Client: The target is RNA 2',3'-cyclic phosphodiesterase, from unclassified Candidatus Omnitrophota.
Target sequence: MRTFIAIELSAQIHESLAQIQAHLKYSGADVKWVENNNIHLTLKFLGEVDDKKVEEVKANLEAIAKETRPFEITLKDVGAFPKIDYPRVIWAGLDKGVQESKVLAEKIDEALSGIGFEKEARPFAAHLTIGRVRSPKNKAALKEKILSLHSTSYAACPKQSINSIFLFQSTLTPSGSIYTKLHEALLQRVI
Starting binder, a minibinder: ENALLNLMDAYAQDSWIEIALAADQAEKDGSTAALEKEAKKLAKQMSKKDAELFRKLAESPEGQKEIKKYEKDNKAAFQIFALVLKLKQ

Predicted structure:
């Protein structure tokens, strides 16, 4: 089964991302916007994994989660890969939880390399993919809309407490991906 | 409409960032080495069943029309997926 490891986002974070996506849609750029419910903070993509290997992954996630304290995340900034003037992927970033997410992703990557998964070639960078650019149509307008979000003050920016990591199954359909929770690993309990 | 690109988007997920970085690196290098490296990684992660779904769609009349329409602006992505499908034969 096709699998990935991720942090699930709260309804409040999803709503903020939907507002960002709606704002950027006014650019008229040729972007496939990620279905809002499918936006996750992906820690590691595993690809096709058999049932025996899935059980090994679950055991590693449980061990890592028991040693990981709950933390908070908040959204900050919107950007594009590889560059704002040459956009291919549109992302939202984090403020709180950047270092915690990075440490967690790196622990997962190291542990799973011990059971045959390929290590990531580049360092983890916490981001939420919100759209994929399909042509340069209106890319200047897209840049303007992205930069206008950086000038906005978010005095009541939603916070989310992260208490779990998840193993997801991804099922490809003609209308998009369907994500199914295979496992929840609870982070270290407080008391 | 746009079924091939939608399937590529759904399959790639966060790998679109790696695809975009590979495209940028290949342009700087003047070679396909970065695209080939990314394709090898994706091929290890793709099932033969999903590869067949991609191949069937890409070879269809609708898929060929879609490739022709978008290849100029998505050349690296289509090259990577073509290499993935070749490796999965």
């Amino acid at each position: 089964m096709r699998t990935f490891i991720a942090i699930e986002l709260s309804a409040q974070i999803h709503e903020s991302l939907a507002q960002i996506q709606a704002h950027l849609k006014y650019s008229g750029a040729d972007v496939k916007w990620v279905e809002n419910n499918n936006i996750h903070l992906t820690l590691k993509f595993l690809g096709e994994v058999d049932d025996k290997k899935v059980e090994e992954v679950k055991a590693n996630l449980e061990a890592i989660a028991k040693e990981t304290r709950p933390f908070e995340i908040t959204l900050k900034d919107v950007g594009a890969f590889p560059k704002i003037d040459y956009p291919r992927v549109i992302w939202a970033g984090l403020d709180k939880g950047v270092q915690e997410s990075k440490v967690l992703a790196e622990k997962i990557d190291e542990a799973l390399s011990g059971i045959g998964f390929e290590k990531e070639a580049r360092p983890f960078a916490a981001h939420l993919t919100i759209g994929r650019v399909r042509s340069p149509k209106n890319k200047a307008a897209l840049k303007e809309k992205i930069l206008s979000l950086h000038s906005t003050s978010y005095a009541a920016c939603p916070k989310q407490s992260i208490n779990s990591i998840f193993l997801f199954q991804s099922t490809l359909t003609p209308s998009g991906s369907i994500y199914t929770k295979l496992h929840e690993a609870l982070l270290q309990r407080v008391i | 409409e746009n079924a091939l690109l939608n399937l590529m988007d759904a399959y790639a997920q966060d790998s679109w960032i790696e695809i975009a970085l590979a495209a940028d690196q290949a342009e700087k290098d003047g070679s396909t080495a970065a695209l080939e490296k990314e394709a090898k990684k994706l091929a290890k992660q793709m099932s033969k069943k999903d590869a067949e779904l991609f191949r069937k769609l890409a070879e269809s009349p609708e898929g060929q029309k879609e490739i022709k329409k978008y290849e100029k602006d998505n050349k690296a992505a289509f090259q990577i997926f073509a290499l993935v499908l070749k490796l999965k034969q």
Structures and binding effects here are all computed, and no experiment has tested them. The first candidate pairs L5D, on the binder's helix 1, with D50W, on its helix 4. How does it fare?

Consultant: It is a predicted loss, so the start remains the current lead. Binder L5 packs on the target's R134; D5 forms salt bridges with the target's R132 and R134 instead. D50 packs on the target's L172 with its negative charge near the target's E48, while W50 packs on R2 and L172 and hydrogen-bonds to E48. Those look like gains, but binder D9 loses its salt bridge with R134 and N6 its hydrogen bond there. Perhaps D5 only competes for arginines that D9 already pairs with. The two effects can't be separated.

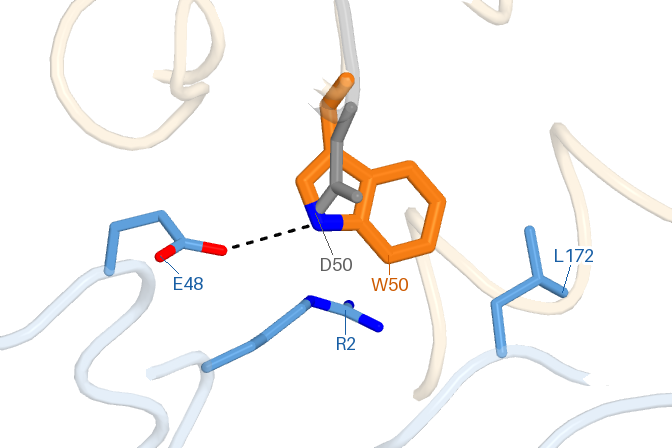
D50W in close-up, with the old side chain gray, the new one orange, and the target's R2, E48 and L172 blue. Each close-up shows one of several predicted models, with close polar atoms joined by dashes; the text counts only contacts that most of the models share.

Client: What about L5F together with K44I, on helix 3?

Consultant: A predicted loss again, and neither substitution is kept. F5 still packs on the target's R134, as L5 does, but binder D9 loses its salt bridge to that arginine. K44 has a salt bridge with the target's E118; I44 has no steady contact. An uncharged side chain can't replace that pairing, which may contribute, though the share of each substitution is unknown.

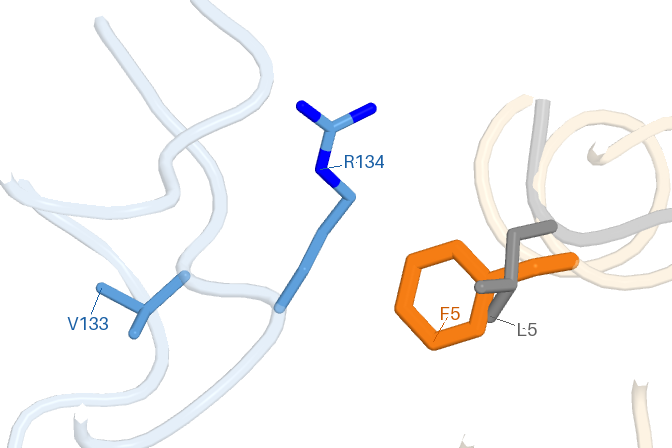
L5F in close-up, with the target's V133 and R134.

Client: Next, N2D in the loop at the start of the chain, with A10V in helix 1?

Consultant: This candidate is also a predicted loss, leaving the lead as it was. Residue 2 makes only marginal contact with the target's R134 before and after. A10 packs on the target's G176, and its backbone hydrogen-bonds to S177. V10 gives up that bond but packs on L172, G176 and S177. The contacts don't explain the result.

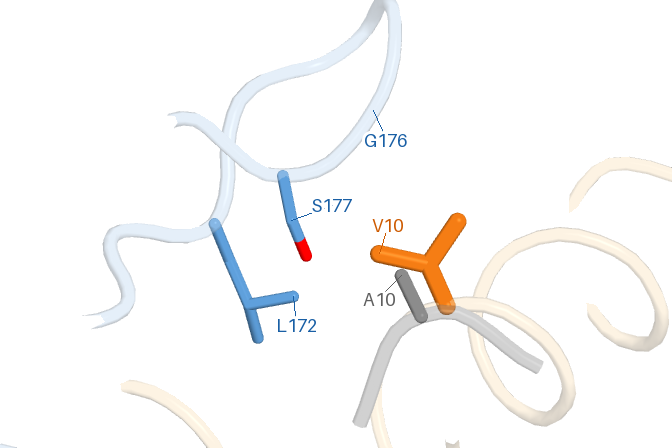
A10V in close-up, beside the target's L172, G176 and S177.

Client: And Q45T on helix 3, combined with D50L on helix 4?

Consultant: No predicted change, so the lead stays. Q45 packs on the target's G47 and shares a backbone-to-backbone hydrogen bond with E48. T45 packs on F45 and G47, and its backbone bonds to R2 instead. L50 keeps the packing on the target's L172 and removes the negative charge near E48. That relief might be expected to help, but no net benefit appears.

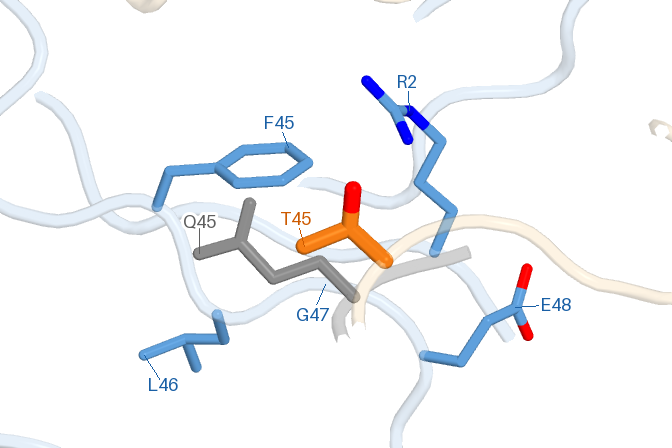
Q45T in close-up, with the target's R2, F45, G47 and E48 among the residues shown.

Client: Suppose A10 becomes much larger: A10F, with F54I on helix 4?

Consultant: Again the prediction is level, and the lead is kept. F10 leaves G176 and S177 and packs on the target's R2, F45 and S170. I54 loses the slight contact F54 has with L172. Elsewhere, binder N6 loses its hydrogen bond to R134 and Q13 its bond to Y179, while Y70 gains packing on R134. New contacts and lost ones may roughly cancel.

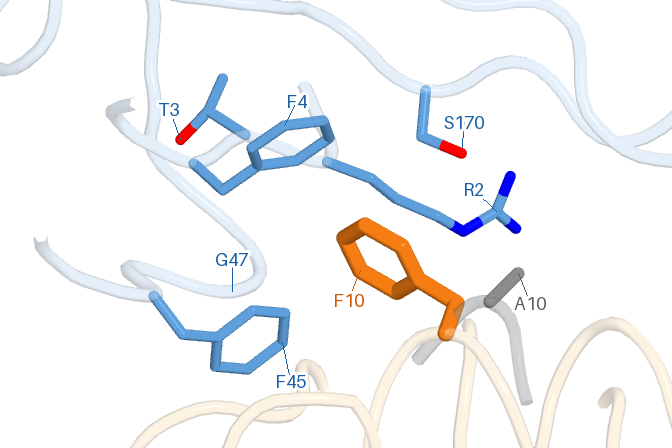
A10F in close-up, the old binder laid onto the new pose, with the target's R2, F45 and S170 among the residues shown.

Client: Now a single substitution that keeps the charge: K41R, on helix 3?

Consultant: It makes no predicted difference, and K41 stays. K41 has a salt bridge with the target's E120, whereas R41 has no steady contact, even though arginine is also positive. Since losing the pairing costs nothing here, that salt bridge probably contributes little.

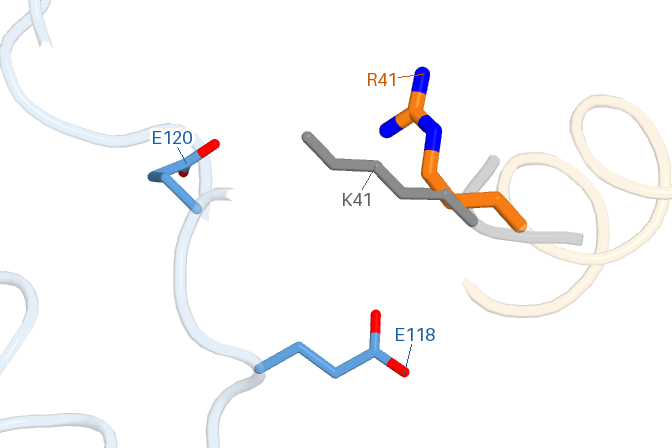
K41R in close-up, near the target's E118 and E120.

Client: D9N, on helix 1, removes a charge. What does that do?

Consultant: It brings a predicted loss, so D9 remains in the lead. D9 packs on the target's K32 and R132 and forms salt bridges with R132 and R134. N9 is neutral: it keeps packing on R132, and its backbone hydrogen-bonds there, but the salt bridges are gone. Binder A10 also loses its contacts with G176 and S177. Lost charge pairing is a tempting reason, but one substitution can't establish it.

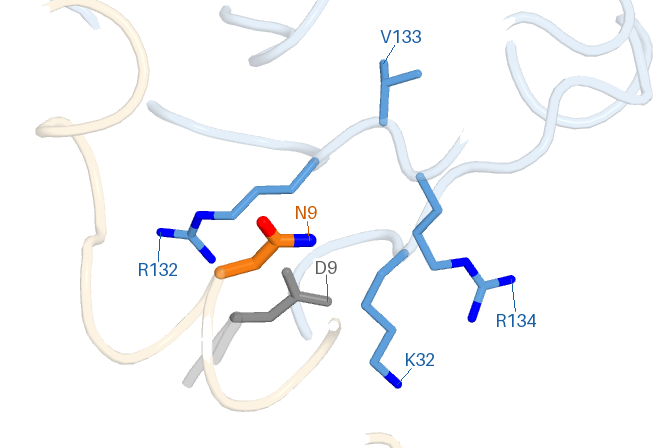
D9N in close-up, with the target's K32, R132 and R134 among the residues shown.

Client: On helix 5, how about D73F?

Consultant: That is a predicted gain, and F73 joins the lead. D73 packs on the target's S135 and P136, with a backbone hydrogen bond to R88. F73 keeps those two packing contacts and adds R88, V133 and R134. A broad aromatic side chain probably suits this mix of nonpolar surface and arginines better than a small acid.

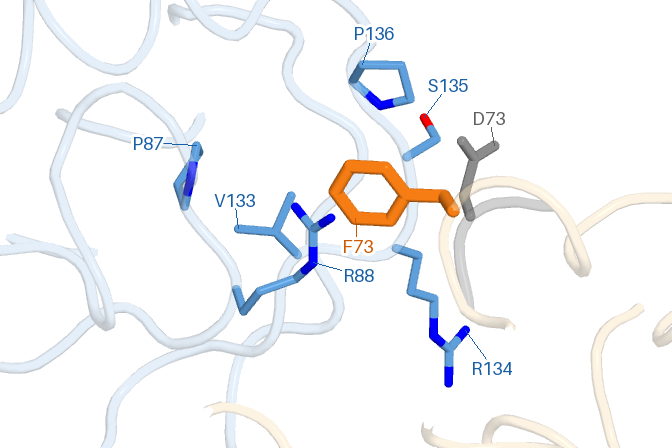
D73F in close-up, with the target's R88, V133, R134, S135 and P136 among the residues shown.

Client: With F73 in place, what happens with E18V on helix 2?

Consultant: A predicted loss, so E18 stays. E18 forms a salt bridge with the target's R122. V18 still packs on that arginine but can't pair with its charge, which is the likeliest reason. A new salt bridge between binder D24 and the target's K83 doesn't make up for it.

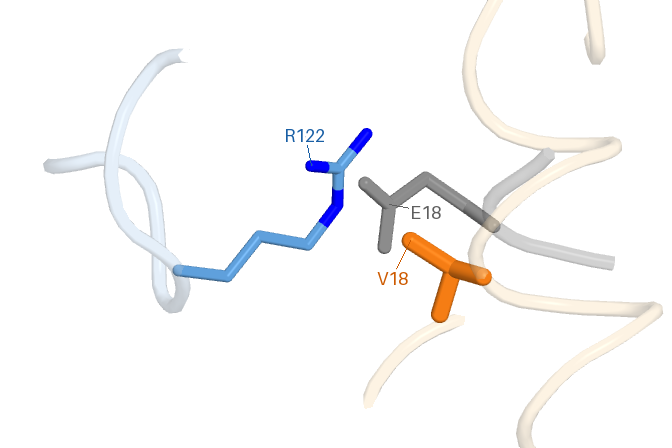
E18V in close-up, beside the target's R122.

Client: And L7E on helix 1 with F73L on helix 5?

Consultant: Here the predicted loss is large, and both substitutions are dropped. L7 packs on the target's L172; E7 instead packs on P174 and hydrogen-bonds to the backbone of G176. L73 keeps S135 and P136 but loses R88, V133 and R134, possibly because leucine is smaller than phenylalanine and not aromatic. Binder D9 also loses its salt bridge with R132. This pair alone can't show which substitution does the harm.

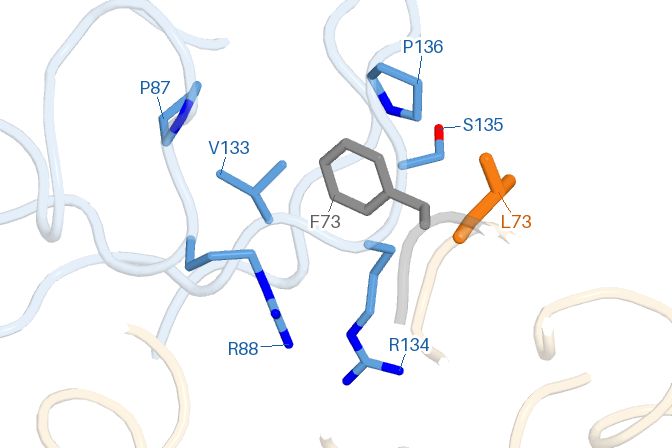
F73L in close-up, with the target's R88, V133, R134, S135 and P136 among the residues shown.

Client: Then A10E, with D50Y on helix 4?

Consultant: The prediction barely moves, so the lead is unchanged. E10 hydrogen-bonds to the target's S177 but no longer packs on G176. Y50 packs on R2 as well as L172, where D50 reaches only L172. Against that, binder L7 loses its packing on L172 and D9 its salt bridge with R132, so gains and losses may offset.

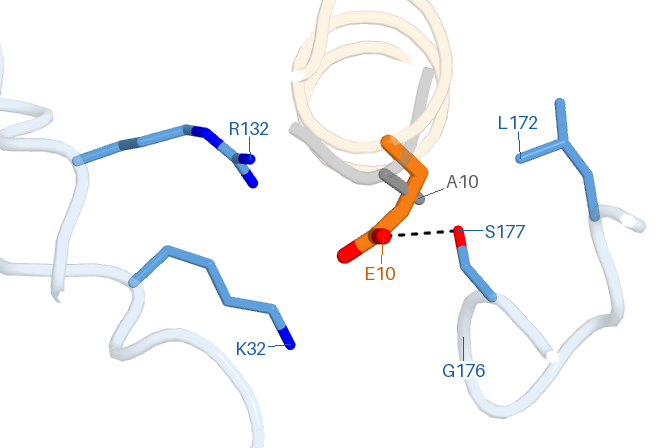
A10E in close-up, with the target's R132, G176 and S177 among the residues shown.

Client: Position 73 once more, alone this time: F73I?

Consultant: A large predicted loss, and F73 stays. I73 packs only on the target's S135, giving up R88, V133, R134 and P136. Isoleucine is nonpolar too, so greasiness alone seems insufficient; the size and aromatic face of phenylalanine probably matter. This single substitution also makes F73L a plausible culprit in the earlier pair, without clearing L7E.

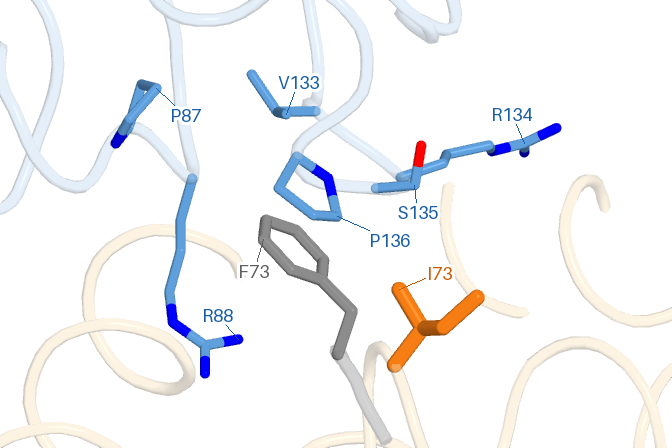
F73I in close-up, with the target's R88, V133, R134, S135 and P136 among the residues shown.

Client: L7M, on helix 1?

Consultant: There is no predicted change, and L7 is retained. Both side chains pack on the target's L172. Leucine and methionine are both nonpolar and similar in size, so the even result is unsurprising.

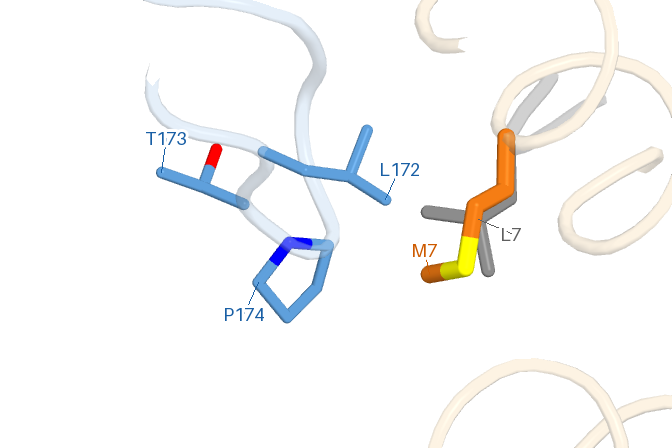
L7M in close-up, with the target's L172, T173 and P174.

Client: Back to position 9, with D9S?

Consultant: This is a predicted gain, so S9 joins F73 in the lead. S9 loses the salt bridges with the target's R132 and R134, but packs on R132 and makes a backbone hydrogen bond to it. Binder N6 now packs on K32, and L7 on P174 and G176. N9 had much the same contacts and fared worse, in a lead that still had D73, so the contacts don't explain the difference. The salt bridges, at least, seem dispensable.

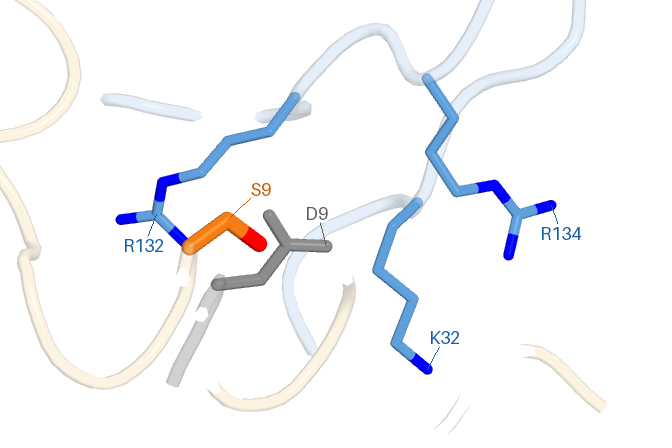
D9S in close-up, with the target's K32, R132 and R134.

Client: And A3K on helix 1, with D24M on helix 2?

Consultant: Together they give a predicted gain, and both are carried forward. A3 has no steady target contact; K3 packs on the target's P174 and hydrogen-bonds to its backbone. D24 packs on P82 and has a salt bridge with K83, while M24 packs on P82, K83 and Y86. Binder E27 also gains packing and a hydrogen bond at Y86. A longer nonpolar side chain plausibly suits P82 and Y86, but the credit can't be divided.

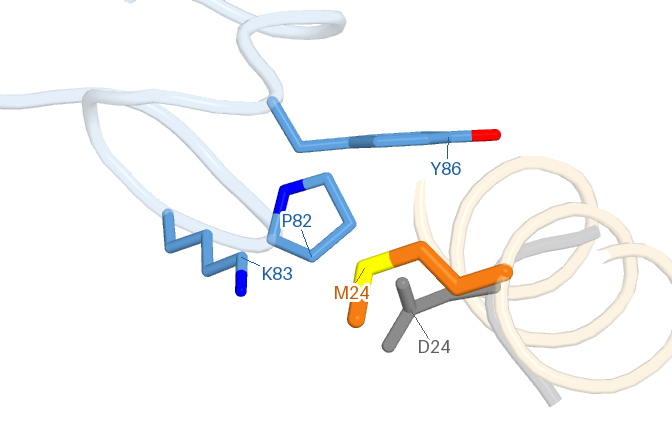
D24M in close-up, with the target's P82, K83 and Y86.

Client: Which design is the overall best, and what does it teach?

Consultant: It is this last lead, carrying A3K, D9S, D24M and D73F, with a large predicted gain over the start.
Final binder: ENKLLNLMSAYAQDSWIEIALAAMQAEKDGSTAALEKEAKKLAKQMSKKDAELFRKLAESPEGQKEIKKYEKFNKAAFQIFALVLKLKQ

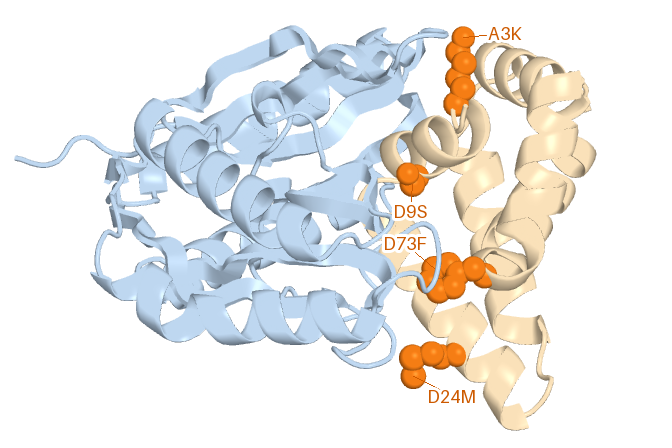
The whole final complex, target pale blue and binder pale orange, with the side chains that differ from the start as orange spheres.

Client: So what does this target want from a binder?

Consultant: The predictions favor a large aromatic at position 73, packed against the target's R88, V133, R134, S135 and P136. Isoleucine is strongly disfavored there, and leucine probably is too. At 18, they favor an acid to pair with R122; valine loses that pairing. Position 7 accepts leucine or methionine near L172 and P174, while glutamate is suspect but was never tested alone.

Position 9 favors serine over aspartate, and asparagine looks poor, for reasons the contacts leave open. Lysine at 3 and methionine at 24 are favored as a pair, reaching P174 and the P82–Y86 patch. Changing L5 is best avoided, though both attempts came with a second substitution. Positions 10 and 50 give no clear rule, and K41's salt bridge looks dispensable. The broader caution is that an added contact, even a salt bridge, doesn't guarantee a predicted gain if neighboring contacts are lost.